Shaping a helical minibinder against a RelE/ParE family toxin

The target was a toxin of the RelE/ParE family, from a type II toxin-antitoxin system.

Target sequence: MQQRDWLPISILFSDEFRKCLKHLVKKNSKIKADVQPIIDELQTGHFTGDRIPDVGHQVYKVRIKNSSSEKGKRSGYRLIYYVKDFQTVILLTLYSKSDQPDISTAQIKQIIRENEG

Starting sequence of the 85-residue minibinder: MSEEEKLFAEGEFYRELYAQLKEIFRENGGKPSKKEIRKFFKLFREAVKKGVPKDIALRMIVEIAAAEHKIQREFDKLFEDDDDQ

Modelled complex:
Amino acid sequence: MQQRDWLPISILFSDEFRKCLKHLVKKNSKIKADVQPIIDELQTGHFTGDRIPDVGHQVYKVRIKNSSSEKGKRSGYRLIYYVKDFQTVILLTLYSKSDQPDISTAQIKQIIRENEG
Amino acid sequence: MSEEEKLFAEGEFYRELYAQLKEIFRENGGKPSKKEIRKFFKLFREAVKKGVPKDIALRMIVEIAAAEHKIQREFDKLFEDDDDQ
Repeated sequence: MQQRDWLPISILFSDEFRKCLKHLVKKNSKIKADVQPIIDELQTGHFTGDRIPDVGHQVYKVRIKNSSSEKGKRSGYRLIYYVKDFQTVILLTLYSKSDQPDISTAQIKQIIRENEG
Repeated sequence: MSEEEKLFAEGEFYRELYAQLKEIFRENGGKPSKKEIRKFFKLFREAVKKGVPKDIALRMIVEIAAAEHKIQREFDKLFEDDDDQ
């Protein structure tokens, strides 16, 4: 417990995440600031968000507000990440709710296979 | 060890921690903010309070700071169009 609490965390950005981010930054110039709190939280080893069951991996979905949206909007983005091991987190994908419905377990599994492949 | 020697030795670890933080951030022409300094000094104190030897705590906190700095650099690069840094 003590040793885990004091270990550095690695955060990796999958190719899919990088592609999605490049696309979204064109629509939302503030997306870096909107995602930053998730980066900060994950660095502490606290795995925020809702666990996605039935993927075969420790996968979480986090809701991210869209600062480019006027007040009254709940959230514009979903970030999916995978806890690969005790010290390694991989950001898998990022999408706007307005661009697509919720991601399926099949889609998540595919992204994981492509990142590991 | 006298009380004065203990205080000096403890200060030496904080001075070394600060020097290491400066070196980590200097890589990109920056420096650690006051908030970052307080954060890592607090983590160092907490480790020592829990019984971690000061030399080991210093190494652990420096490694955490270096890892956090690296992640932030990689994240920042995702928003840049060129490779200068």

The site on the toxin ran from a loop (Trp6 to Ile9) through a strand (Ser10 to Phe13) to a helical surface including Arg18, Leu21, Lys32, Gln36 and Gln43. All structures and effects on binding were computed by a prediction model, not measured. Every change was made in the binder, and each mutant was built from and compared with the best design so far, called the reference.

The first mutant changed alanine 47 to methionine and leucine 78 to isoleucine. Its complex was predicted to be about as tight as that of the starting design, which remained the reference. Met47 lay against target Trp6, as alanine had, and Ile78 kept leucine's contacts with target Phe13, Arg18 and Leu21. Both positions stayed nonpolar, and added contacts, such as binder Val52 with Trp6, brought no evident gain.

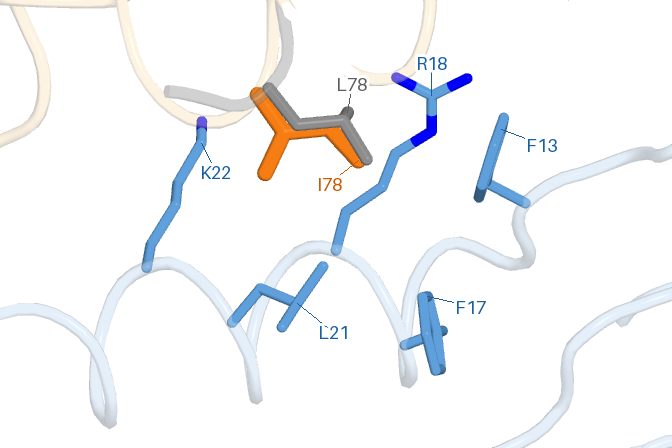
Leucine 78 to isoleucine near target Phe13, Arg18 and Leu21, with the old side chain gray, the new one orange and target residues blue. Only one of the repeated predictions is pictured each time, with dashes for its possible hydrogen bonds; the discussion ignores those that don't recur across predictions.

Changing glutamate 46 to proline and phenylalanine 75 to asparagine was predicted to weaken affinity greatly, and the binder could no longer be placed reliably. Phe75, on the third helix, had rested among target Phe13, Lys32, Val35, Gln36 and Ile39, a largely nonpolar patch that a small amide would cover poorly. Glu46 had only grazed target Trp6, but proline may also have disturbed the second helix.

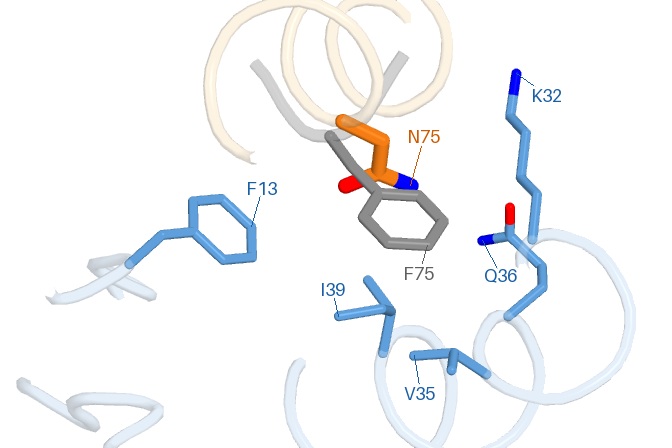
Phenylalanine 75 to asparagine, laid onto the reference pose, with target Phe13, Val35 and Ile39.

A mutant changing leucine 43 to phenylalanine and phenylalanine 79 to threonine was expected to bind more weakly than the reference. Position 43 traded a glancing contact with target Trp6 for one with Arg4. Thr79 still reached target Leu21 and Lys32 and added Val25, but a small, partly polar side chain probably covered them less well than a ring.

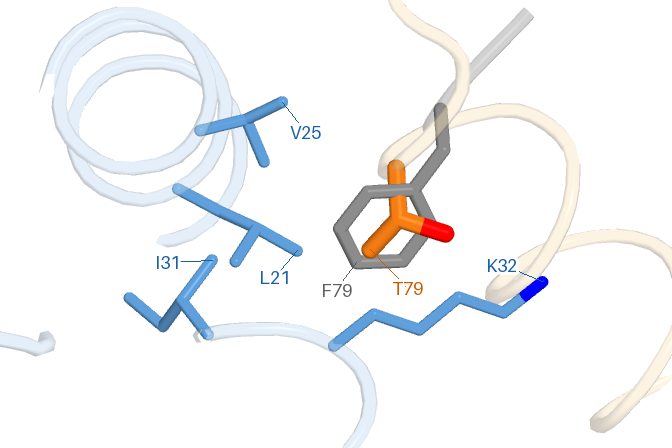
Phenylalanine 79 to threonine beside target Leu21, Val25 and Lys32.

Changing lysine 50 to glutamine, isoleucine 61 to valine, glutamine 72 to arginine and phenylalanine 75 to methionine was very harmful to predicted binding. No dependable pose emerged. In the reference, Lys50 brushed target Gln2, Ile61 touched Trp6 and Gln72 hydrogen-bonded to Gln36. Flexible methionine may have been a poor substitute for the flat ring at 75, although the other changes could have contributed.

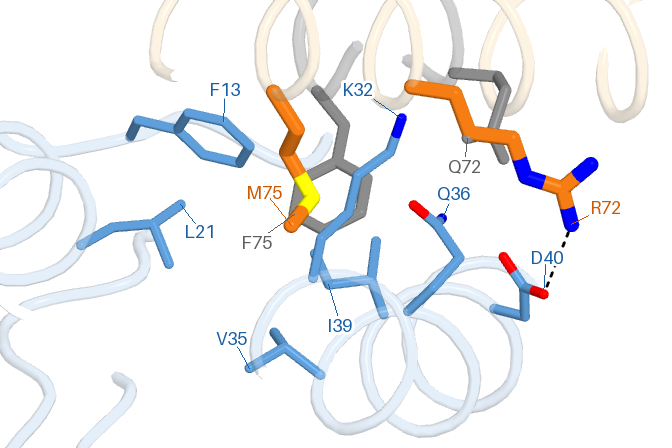
Phenylalanine 75 to methionine and glutamine 72 to arginine near target Phe13, Gln36 and Asp40.

With leucine 43 changed to phenylalanine and alanine 47 to arginine, the modelled complex was looser than the reference complex. Phe43 had no lasting contact with the toxin, and Arg47 only skimmed target Trp6, against which alanine had sat. A long, charged side chain may have fitted poorly in the nonpolar surroundings of that ring.

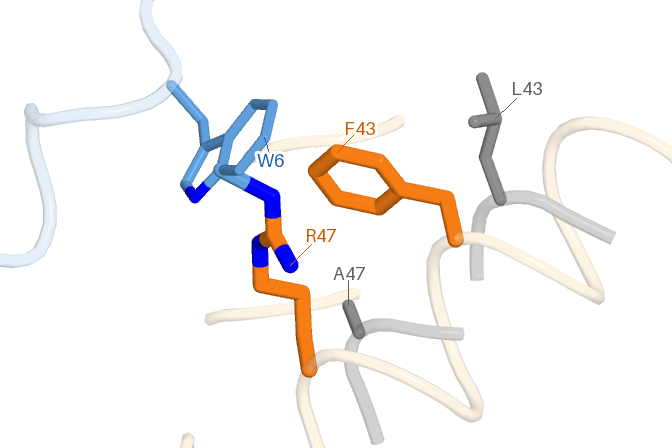
Alanine 47 to arginine and leucine 43 to phenylalanine around target Trp6.

Changing leucine 43 to tryptophan and phenylalanine 75 to isoleucine sharply lowered computed affinity. The binder's position became uncertain. Isoleucine is hydrophobic, but smaller and branched near the backbone, so it probably could not span target Phe13 to Ile39 as the ring had. Bulky Trp43 may also have crowded the region near target Trp6.

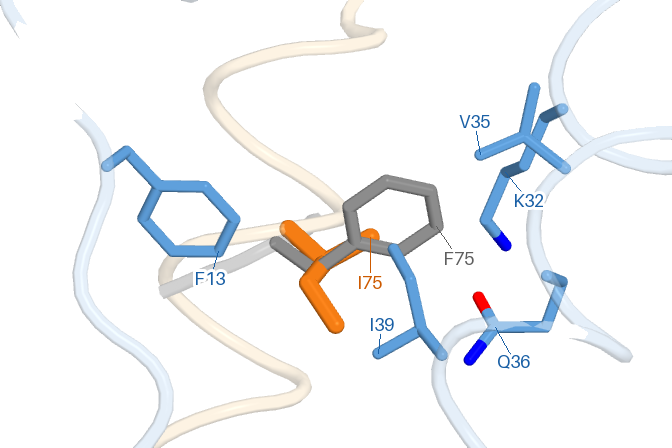
Phenylalanine 75 to isoleucine among target Phe13, Lys32, Val35, Gln36 and Ile39.

The next mutant changed leucine 43 to phenylalanine, alanine 47 to glycine, lysine 50 to serine and glutamate 68 to proline, and was predicted to bind less strongly. Gly47 hardly reached target Trp6, Phe43 and Ser50 made only passing contacts, and Pro68 lost the backbone hydrogen bond with target Gln43. Binder Ile71 also left target Ser10. Glycine and proline both tend to destabilize helices, though Phe43, shared with two earlier weakened mutants, was also suspect.

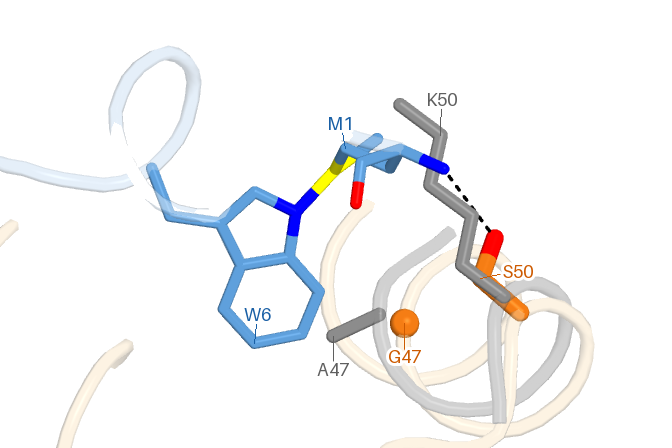
Lysine 50 to serine and alanine 47 to glycine near target Met1 and Trp6, with the old binder laid onto the new pose.

For predicted binding, changing isoleucine 61 to phenylalanine and phenylalanine 75 to serine was severely damaging. The model could not settle on an arrangement. Serine would leave most of the patch around target Val35 and Ile39 uncovered, while a ring at 61 might crowd target Trp6 or the binder's own core.

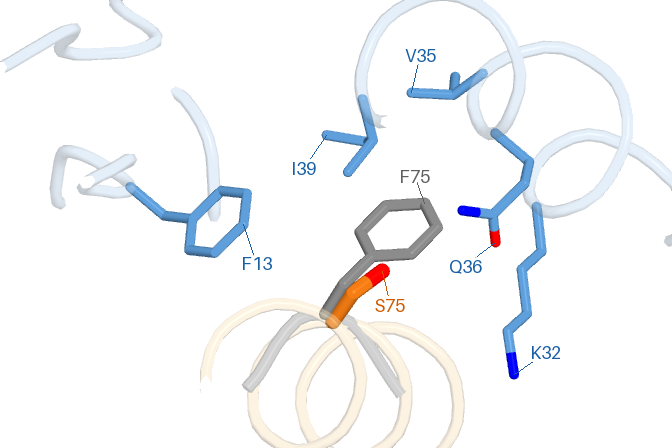
Phenylalanine 75 to serine, laid onto the reference pose, with target Phe13, Val35 and Ile39.

The binder with alanine 67 changed to glutamate and isoleucine 71 to threonine formed a tighter predicted complex, and it became the reference. Ala67 had touched target Pro8, whereas Glu67 reached Ile9 and Ser10 and hydrogen-bonded to the serine. Ile71 had contacted target Ser10, Ile11 and Gln43, while Thr71 kept only Ile11. Smaller, more polar threonine may have suited the edge of the strand, where backbone groups need water or hydrogen-bonding partners.

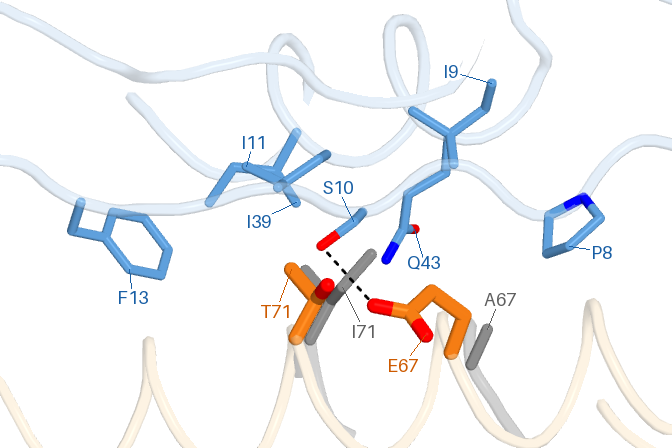
Isoleucine 71 to threonine and alanine 67 to glutamate along target Pro8 to Ile11.

Changing lysine 42 to asparagine, leucine 43 to methionine, lysine 50 to glutamine and glutamate 74 to alanine left predicted affinity about the same, and the changes were not kept. Position 42 stayed away from the toxin. Met43 met target Trp6 more fully than leucine had, and Gln50 added a hydrogen bond to that residue, on which lysine had simply rested. Ala74 still touched target Phe13, suggesting that the carboxylate was dispensable.

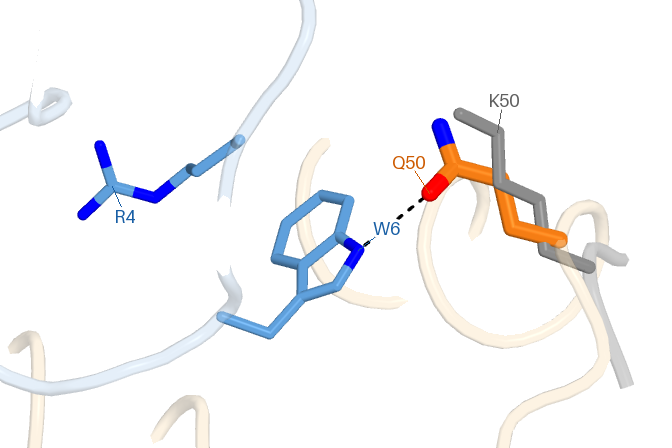
Lysine 50 to glutamine beside target Arg4 and Trp6.

A mutant changing glutamate 74 to alanine and aspartate 76 to asparagine was computed to bind about as strongly as the reference, which was retained. Ala74 again kept the contact with target Phe13, and the salt bridge from Asp76 to target Lys32 became a hydrogen bond. A neutral polar partner apparently served that lysine about as well as a charged one.

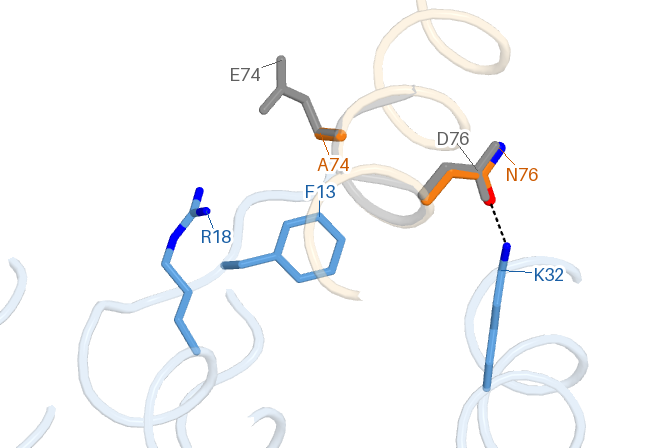
Glutamate 74 to alanine and aspartate 76 to asparagine near target Phe13, Arg18 and Lys32.

Changing glutamate 67 back to alanine and aspartate 76 to asparagine was of little consequence for modelled binding, so the reference stood. Asn76 again hydrogen-bonded to target Lys32, while Ala67 returned to target Pro8 and gave up the hydrogen bond to Ser10. Since Asn76 had already seemed neutral, the earlier gain probably owed more to Thr71 than to Glu67.

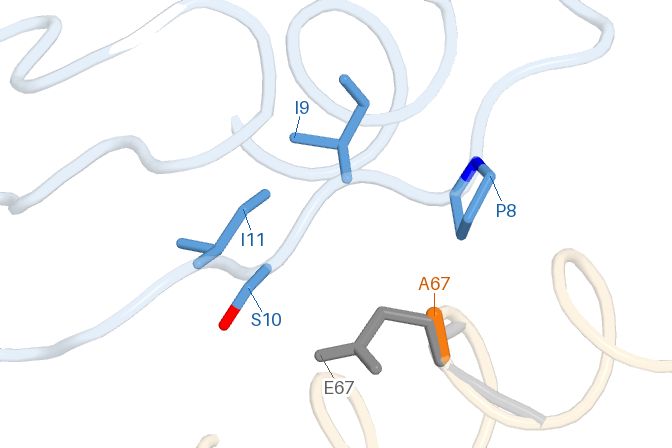
Glutamate 67 to alanine beside target Pro8, Ile9 and Ser10.

With lysine 22 changed to glutamate, glutamate 68 to asparagine, leucine 78 to methionine and phenylalanine 79 to valine, the complex was predicted to loosen. Position 22 lay outside the interface, and Met78 and Val79 kept their predecessors' partners. The binder shifted, however, with Asn68 hydrogen-bonding to the backbone of target Ile9 and Ile11 instead of to Gln43, and Thr71 also bonding to Ile11. Binder Met60 and Ile64 lost target Trp6. That loss, or the smaller side chain at 79, may have outweighed the new bonds.

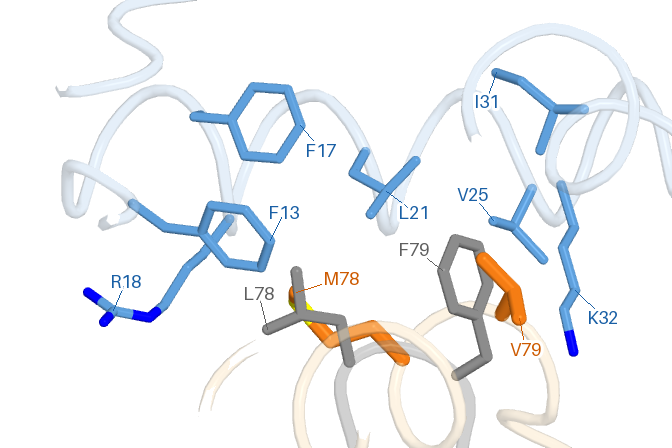
Leucine 78 to methionine and phenylalanine 79 to valine near target Phe13, Leu21 and Val25.

Changing glutamate 68 to leucine, threonine 71 to tyrosine, phenylalanine 75 to lysine and leucine 78 to tryptophan cut predicted affinity drastically. No trustworthy pose was found. Lysine would bring a charge into the nonpolar patch, close to target Lys32, and the large rings at 71 and 78 may not have fitted against target Ile11 and Phe13.

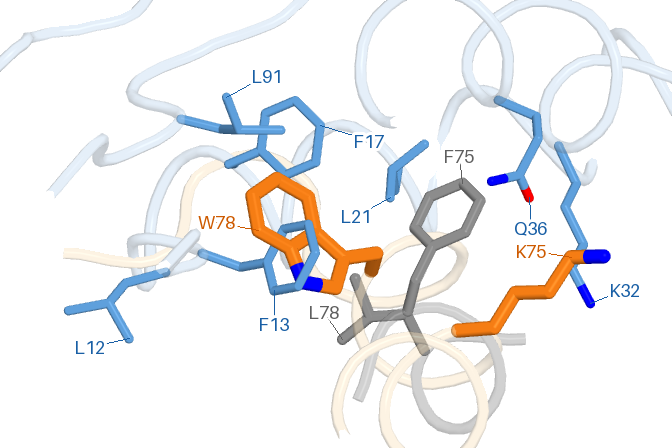
Phenylalanine 75 to lysine and leucine 78 to tryptophan, laid onto the reference pose, with target Phe13, Leu21 and Lys32.

A binder with glutamine 72 changed to asparagine and glutamate 74 to leucine was expected to bind much like the reference, and did not replace it. Asn72 kept the hydrogen bond to target Gln36 and added one to Gln43, while Leu74 took over the contact with target Phe13. Position 74 thus appeared to accept acidic, small or hydrophobic side chains.

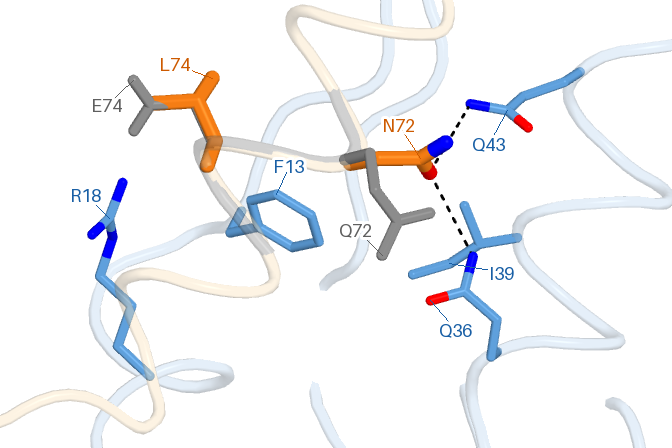
Glutamine 72 to asparagine and glutamate 74 to leucine near target Phe13, Gln36 and Gln43.

Changing alanine 47 to valine, lysine 50 to isoleucine, glutamate 63 to arginine and glutamate 67 to aspartate was strongly detrimental to computed binding. Val47 and Ile50 stayed on target Trp6, and Arg63 on Pro8. The shorter Asp67 fell back from target Ile9 and Ser10 to Pro8, but alanine had done so without apparent cost. The contacts did not explain so large a loss.

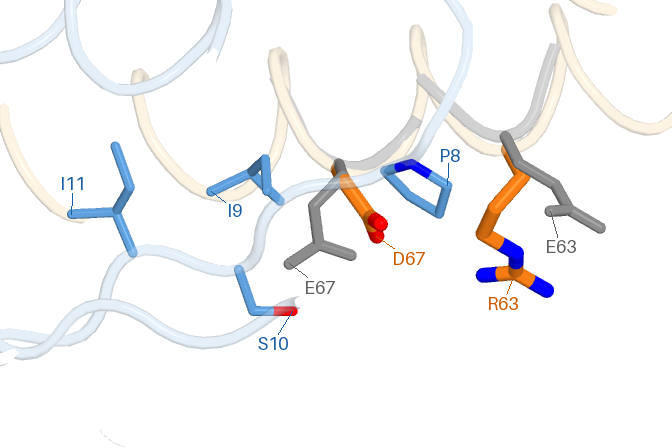
Glutamate 67 to aspartate and glutamate 63 to arginine beside target Pro8 and Ser10.

The mutant changing phenylalanine 25 to valine, alanine 47 to methionine, glutamate 63 to proline and glutamate 68 to aspartate gave a tighter modelled complex and became the reference. Position 25 lay away from the toxin, Met47 rested on target Trp6, Pro63 largely withdrew from Pro8, and Asp68 kept the backbone hydrogen bond with Gln43. Elsewhere, binder Lys35 formed a salt bridge with target Asp40, binder Lys39 hydrogen-bonded to target Gln43, and binder Val52 reached Trp6. Closer engagement of the second helix may explain the gain, but no single change could be credited.

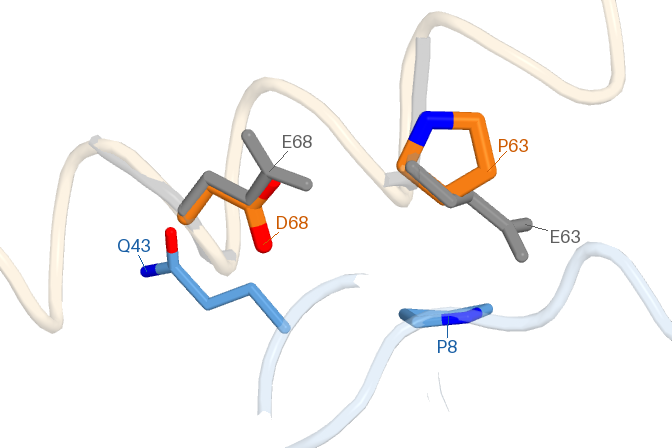
Glutamate 68 to aspartate and glutamate 63 to proline near target Pro8 and Gln43.

Changing lysine 50 to glutamate and leucine 78 to isoleucine reduced predicted affinity, and the reference was kept. Glu50 remained on target Trp6 and Ile78 on Phe13, Arg18 and Leu21, while binder Glu74 even gained a salt bridge with Arg18. Ile78 had seemed harmless in the first mutant, so the charge reversal was the likelier cause, perhaps because an aromatic face suits a cation better than a carboxylate.

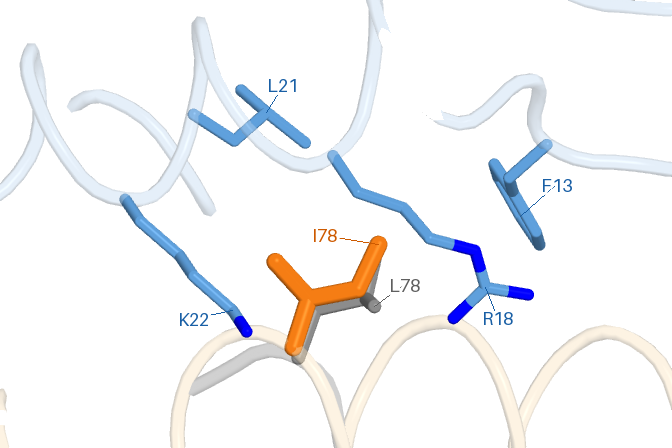
Leucine 78 to isoleucine beside target Phe13, Arg18, Leu21 and Lys22.

The best design overall carried Val25, Met47, Pro63, Glu67, Asp68 and Thr71. It had a confidently modelled interface and was predicted to bind more strongly than the starting design.

Its sequence was: MSEEEKLFAEGEFYRELYAQLKEIVRENGGKPSKKEIRKFFKLFREMVKKGVPKDIALRMIVPIAAEDHKTQREFDKLFEDDDDQ

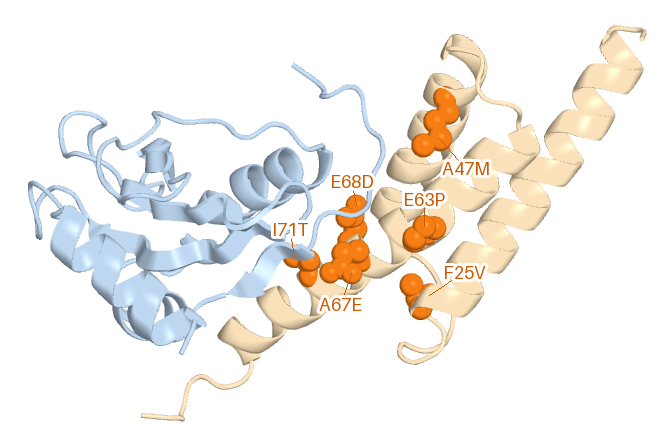
The final complex, with the target pale blue, the binder pale orange and side chains that differ from the start as orange spheres.

Taken together, the predictions favored two nonpolar anchors. One was binder Phe75, set among target Phe13, Val35 and Ile39 and supported by Leu78 and Phe79 against Leu21. Every mutant lacking Phe75 lost its pose, and both with a smaller residue at 79 weakened, though all carried other changes. The other anchor was the enclosure of target Trp6 by binder Leu43, Met47, Val52, Met60 and Ile64, with alanine also acceptable at 47 and lysine or glutamine at 50.

Between the anchors, the predictions favored small, polar threonine at 71, an acidic residue at 68 near target Gln43, an amide at 72 for target Gln36, and aspartate or asparagine at 76 for target Lys32. Binder Lys35 and Lys39 offered partners to target Asp40 and Gln43. Position 74 was permissive, 67 accepted alanine or glutamate, and extra hydrogen bonds did not reliably help. Besides loss of the rings at 75 and 79, the likeliest things to avoid were aromatic residues at 43, arginine or glycine at 47, and glutamate at 50.